# Minibinder variants against the KH domain of Ribonuclease Y

The target is the KH domain of Ribonuclease Y from Chlorobaculum tepidum.

Target sequence: ALSVVHIQSDELKGRIIGREGRNIKAFENATGVDIIVDDTPEVVILSCFDPLRREMAKLTLQKLLVDGIIHPVAIEKAYQDAKKEI

Starting binder sequence: GPSPKVREIIRGLEAVQEHFEKGEAEAALEEIVKVLELYSKLGPEEGEEIKRLVSEVLQHLLNANDALAEGDEEDFRADFARFTEAFEAFKAAA

Predicted structure:
């Protein structure tokens, strides 16, 4: 099952991917949810069968996009902060 | 003048800068984590511009630290320059 997350600018896709895919890998490791970044304008896709995990991953990603700081350290922090909010 | 929270962030960023100059990637990262935590506690009273400036400094800082830890001298030089420029802009605004 998929969730579509809207992003304000395709420029953020590079930050989401990170050097050698480091940020994608860190996001997937922290959340347990696959993140798909393709050519579709202004969207990023989250893929997981568990809807609760998808919602947690979506909240995590939204926090990162608000701050604009996307890095394995920030991803882990955003995930932990998201968990405290449910 | 800057608030106590912003002054503490500036002090932490200066500590990271010193670690970069000594090539101490692990110590720098430890200090970056502390600054990131301080940043997360900034409330709306600090204003959106200050928060934006700190966030840009932190992104460049993390990129520079990754390059330092990997021994990628060209990327480190570029990222350190971006960090330095962002940090001066932040200090001027604070």
């Amino acid at each position: 099952a998929l969730s579509v997350v809207h992003i304000q600018s395709d420029e953020l896709k590079g930050r989401i991917i990170g050097r050698e895919g480091r940020n994608i890998k860190a996001f997937e490791n922290a959340t347990g949810v696959d993140i798909i970044v393709d050519d579709t304008p202004e969207v990023v896709i989250l893929s997981c069968f568990d809807p609760l995990r998808r919602e947690m991953a979506k909240l995590t990603l939204q926090k990162l996009l608000v701050d604009g700081i996307i890095h394995p350290v920030a991803i882990e922090k955003a995930y932990q902060d998201a968990k405290k909010e449910i | 003048g800057p608030s106590p929270k912003v002054r503490e962030i500036i002090r932490g960023l200066e500590a990271v800068q010193e670690h970069f100059e000594k090539g101490e990637a692990e110590a720098a990262l430890e200090e970056i984590v502390k600054v990131l935590e301080l940043y997360s506690k900034l409330g709306p009273e600090e204003g959106e511009e200050i928060k934006r400036l700190v966030s840009e400094v932190l992104q460049h800082l993390l990129n520079a630290n990754d390059a330092l830890a990997e021994g990628d001298e060209e990327d480190f030089r570029a990222d350190f320059a971006r960090f330095t420029e962002a940090f001066e802009a932040f200090k001027a605004a604070a």

All structures and effects described here are predicted by computation, and none has been checked by experiment.

## L62F

The first mutant replaces L62, which lies in binder helix 3 against target H71, with phenylalanine. Predicted binding is improved over the start, and this mutant becomes the template, the design on which further swaps are made. F62 keeps the H71 contact and also reaches target I69 and V73, probably because its broad ring covers more of this largely nonpolar patch. Elsewhere, binder L36 gains contact with target A74, and binder Q59 with target R15.

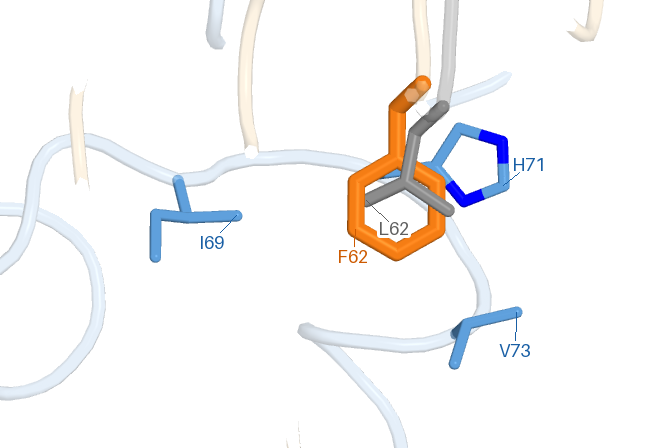
L62F with target I69, H71 and V73, showing the old side chain in gray, the new one in orange and target residues in blue. Dashes in these pictures mark polar contacts in a single prediction; the text counts only contacts that most of the models share.

## I50L

Binder I50, in helix 3, has no lasting contact with the target and is swapped for its isomer leucine. Predicted binding is unchanged, so the template keeps I50. The leucine does not engage the target either, which likely explains the lack of effect.

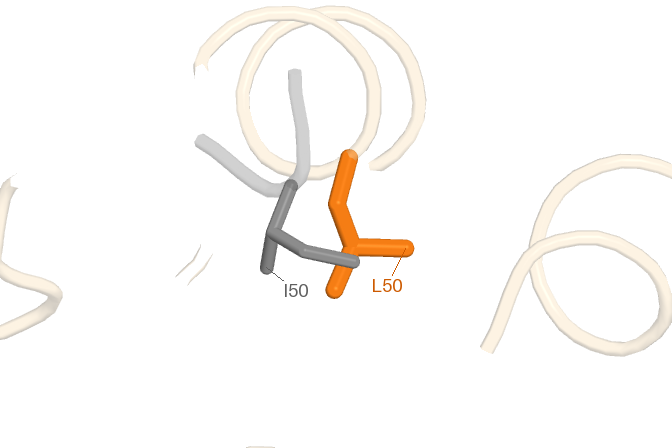
I50L, with no target residue near enough to show.

## F62I

Isoleucine takes the place of binder F62, whose ring rests on target I69, H71 and V73. The swap sharply reduces predicted binding, and F62 stays. No reliable bound arrangement emerges, so the new contacts cannot be read. With leucine also inferior to phenylalanine, the site appears to need the size or flat face of a ring as well as hydrophobicity.

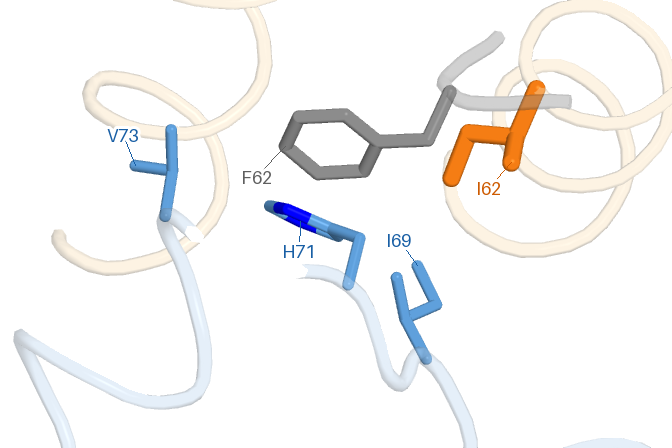
F62I alongside target I69, H71 and V73.

## L36E

In binder helix 2, L36 lies against target A74 and K77, and this mutant makes it a glutamate. Predicted binding is reduced, and the swap is dropped.

E36 only grazes target I69 and H71, and the binder settles in a different position. Binder F62 loses target V73, binder S55 loses a hydrogen bond to the backbone of target D67, and binder Y39 moves its hydrogen bond with D67 onto that residue's backbone. Target R19 gains packing from binder D75 and a salt bridge from binder D79, evidently without making up the loss. A plausible cause is the cost of placing a charge beside a mostly nonpolar surface.

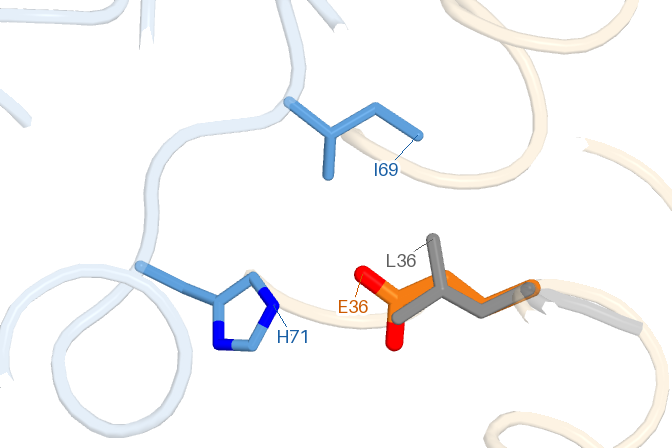
L36E with target I69 and H71, the old binder superimposed on the new pose.

## D75P

Binder D75, in helix 4, forms a salt bridge with target R19 and is changed to proline. Predicted binding stays about level, and the template is kept. P75 makes no persistent target contact, so this salt bridge seems dispensable, perhaps because other acidic binder residues also pair with R19. Proline often disturbs helices, but no net penalty shows here.

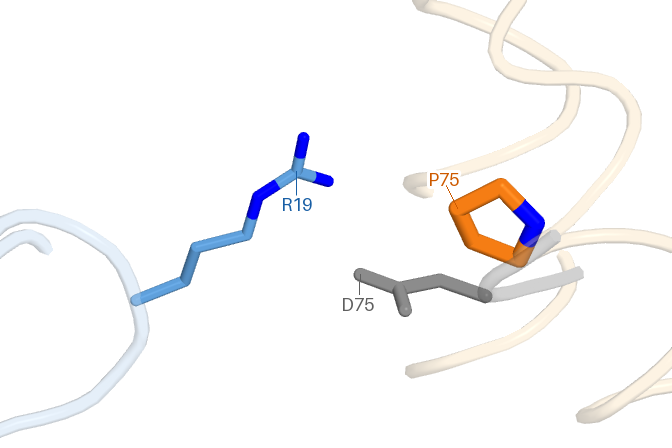
D75P and target R19.

## T84I

This swap puts isoleucine at binder T84, a helix 4 position with no stable target contact. The mutant shows essentially unchanged predicted binding and is not carried forward. I84 also stays off the interface, so its added nonpolar surface presumably has nothing on the target to cover.

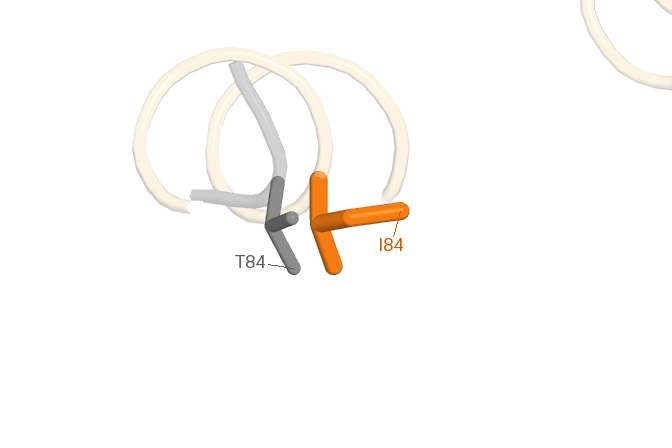
T84I, with no target residue within drawing range.

## E70D

Binder E70, in helix 3, makes salt bridges with target R19 and R22. Aspartate keeps the charge on a side chain shorter by one methylene. Predicted binding is improved, and D70 enters the template.

The same salt bridges persist, while binder V33 gains contact with target V73 and binder L36 loses target K77. The shorter side chain may give up less freedom on pairing with the arginines, or let the binder seat a little differently. The contacts alone do not settle the reason.

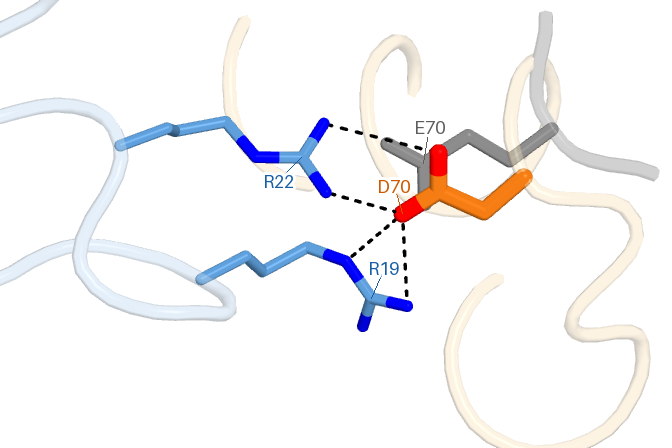
E70D with target R19 and R22.

## Q59L

Q59, in binder helix 3, leans on target R15 and hydrogen-bonds to the backbone of target I70. With leucine in its place, predicted binding is reduced, so the template retains glutamine. L59 still touches R15, but its side chain cannot form the hydrogen bond, and a salt bridge between binder E56 and target R15 also disappears. Losing these polar links is the likely cost.

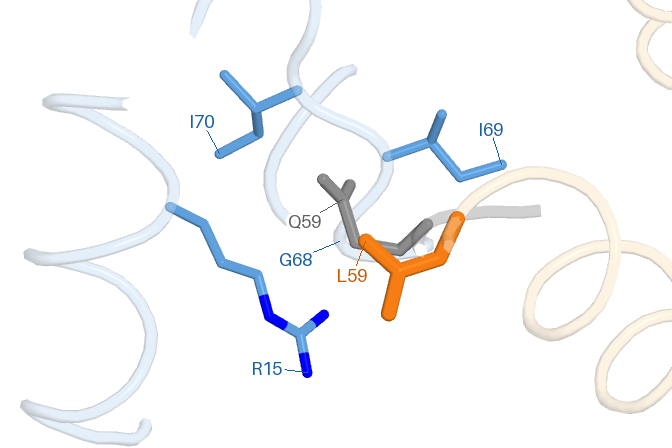
Q59L among target R15, G68, I69 and I70.

## Q59M

The same binder glutamine, with its contacts to target R15 and the I70 backbone, is now swapped for methionine. This too reduces predicted binding, and Q59 remains. M59 lies against target R15 and I69, yet makes no hydrogen bond. Both nonpolar replacements lose the link to I70, which suggests that the glutamine amide supplies something packing cannot replace.

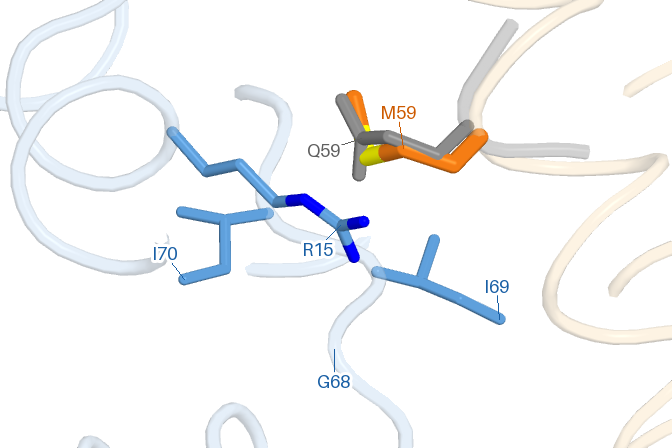
Q59M among target R15, G68, I69 and I70.

## D66H

Histidine replaces binder D66, a helix 3 residue that hydrogen-bonds to target H71. Predicted binding is greatly reduced, and the template is left as it is. The mutant cannot be placed on the target with confidence, so any explanation is tentative. A bulkier, mostly neutral ring may fit poorly against H71, and it removes a negative charge near target R19 and R22.

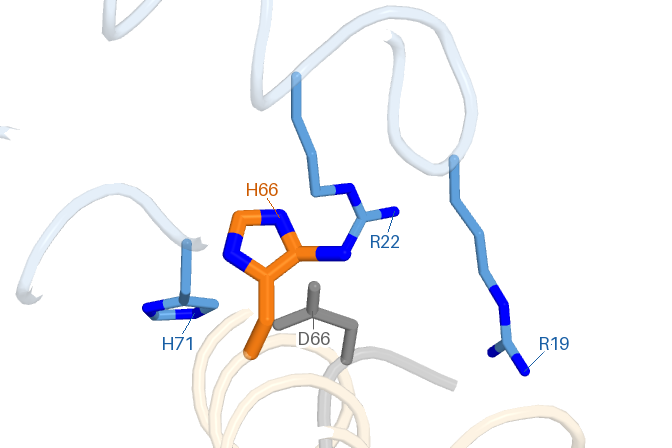
D66H with target R19, R22 and H71.

## E85R

Binder E85, in helix 4, has no regular partner on the target, and arginine reverses its charge. There is no appreciable change in predicted binding, and E85 is retained. R85 finds no partner either, so the position is probably too remote for its charge to matter much.

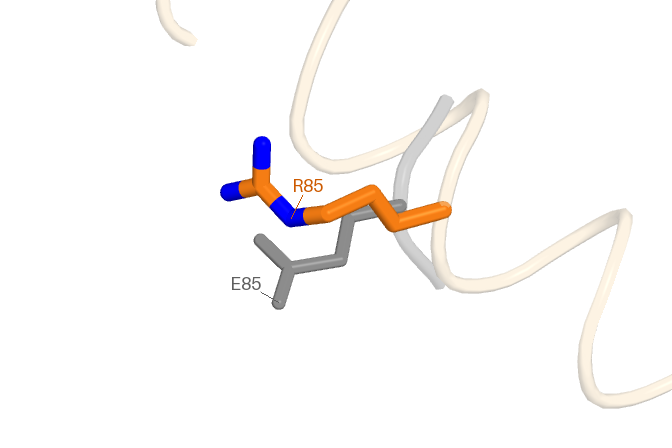
E85R, with no target residue close enough to appear.

## S55A

S55, in binder helix 3, sits against target I69, and a swap to alanine removes its hydroxyl. The result is improved predicted binding, and the template takes on A55. Alanine keeps the I69 contact, and binder L36 now touches I69 as well. A plain methyl group likely suits this hydrophobic neighbor better than a hydroxyl does, and alanine's stronger preference for helices may also help.

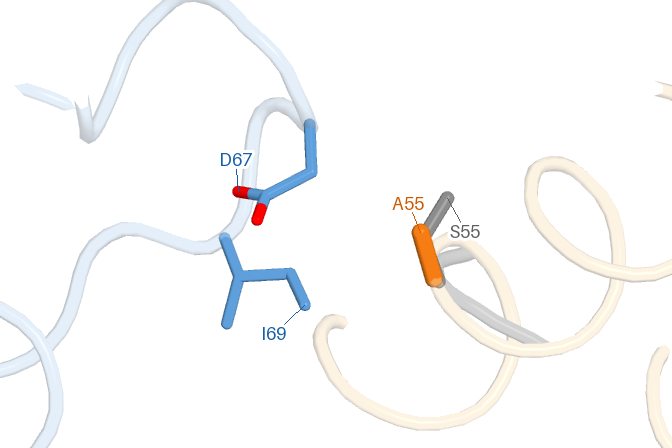
S55A beside target D67 and I69.

## Y39T

Binder Y39 extends from helix 2 to rest on target D67 and I69. Swapping it for threonine reduces predicted binding, so tyrosine stays. T39 has no sustained contact with the target, and binder L36 loses its contact with I69. Threonine seems too short to span the gap that the aromatic ring fills.

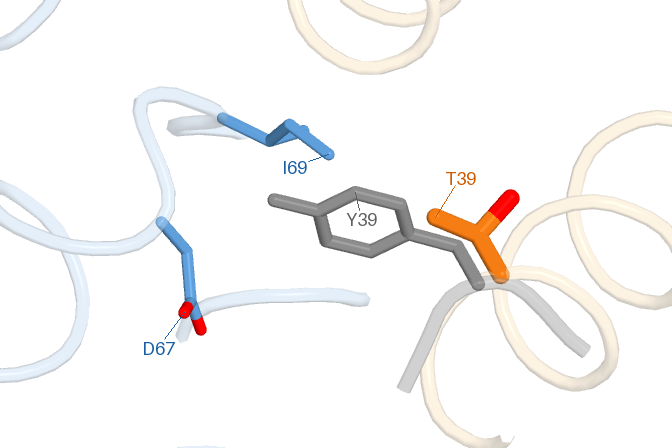
Y39T with target D67 and I69.

## L58K

This mutant puts lysine at binder L58, a helix 3 residue in contact with target I69. A large reduction in predicted binding follows, and the swap is set aside. There is no dependable model of the complex to inspect. The likely difficulty is that lysine brings a charge into the nonpolar cluster around I69, where it would have to shed its surrounding water.

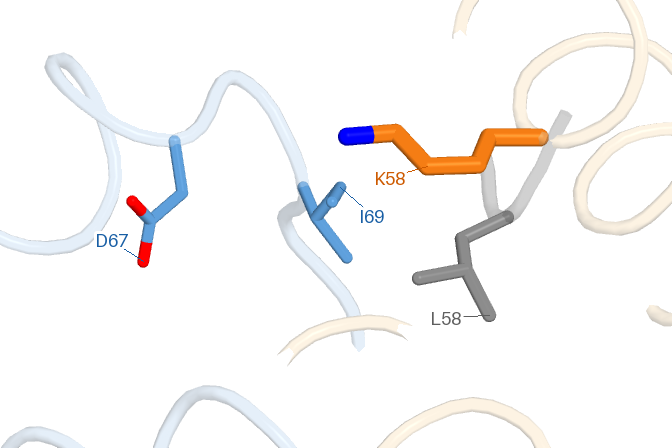
L58K with target D67 and I69.

## D75A

Binder D75, the helix 4 salt-bridge partner of target R19, is changed to alanine. Predicted binding is effectively unchanged, and the template keeps aspartate. A75 only brushes R19. Alanine and proline both give up the salt bridge at no clear cost, supporting the view that it contributes little while binder D70 and D72 are available to R19.

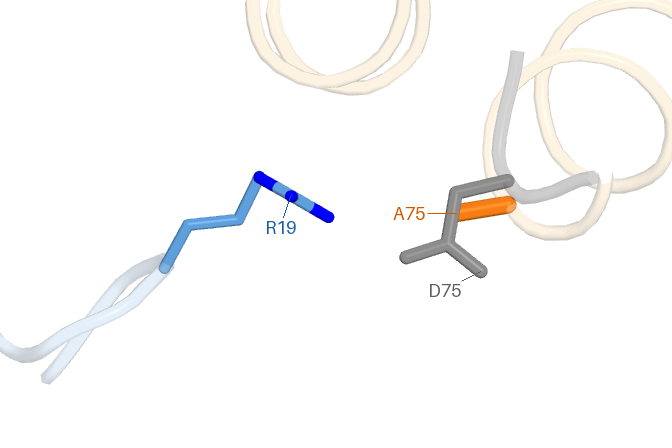
D75A and target R19.

## L58I

Binder L58, still against target I69, is swapped for isoleucine, which moves the side-chain branch closer to the backbone. Predicted binding is improved, and I58 joins the template. It touches the same target residue, so the contacts do not explain the gain. Isoleucine may simply fit I69 more closely while preserving the nonpolar character that lysine disrupts.

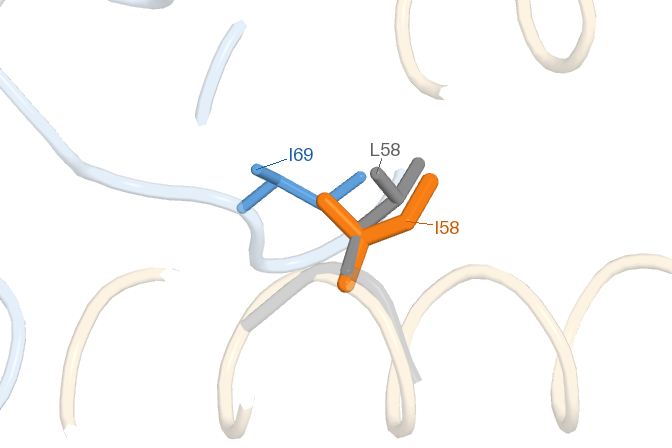
L58I against target I69.

## L62F, E70D, S55A and L58I together

The best design of the series carries these four swaps. Its predicted binding is greatly improved over the start, and its interface is modelled with confidence.

Final binder sequence: GPSPKVREIIRGLEAVQEHFEKGEAEAALEEIVKVLELYSKLGPEEGEEIKRLVAEVIQHLFNANDALADGDEEDFRADFARFTEAFEAFKAAA

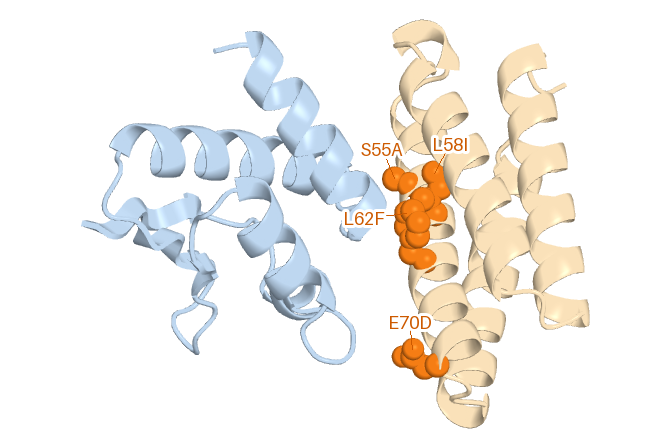
The whole final complex, with the target in pale blue, the binder in pale orange and side chains that differ from the start as orange spheres.

## What this target wants from a binder

The predictions favor a close, largely nonpolar fit around the target's loop residue I69, supplied by binder L36, Y39, A55, I58 and F62. Among the residues tried, aromatic rings do best at binder positions 39 and 62, with F62 also covering target H71 and V73. Position 55 prefers a small nonpolar side chain, position 58 isoleucine, and position 36 leucine over glutamate.

Around this patch, the models favor specific polar partners: the amide of binder Q59 for the backbone of target I70, binder D66 for target H71, and the short acid D70 for target R19 and R22. Binder V33, E56 and D72 also contact the target, but their importance is untested. Binder D75 tolerates losing its salt bridge, and the swaps at positions 50, 84 and 85 make little difference.

To preserve predicted binding, avoid charges in the nonpolar cluster, smaller side chains in place of the aromatic rings, and swaps that give up the hydrogen bonds of binder Q59 or D66.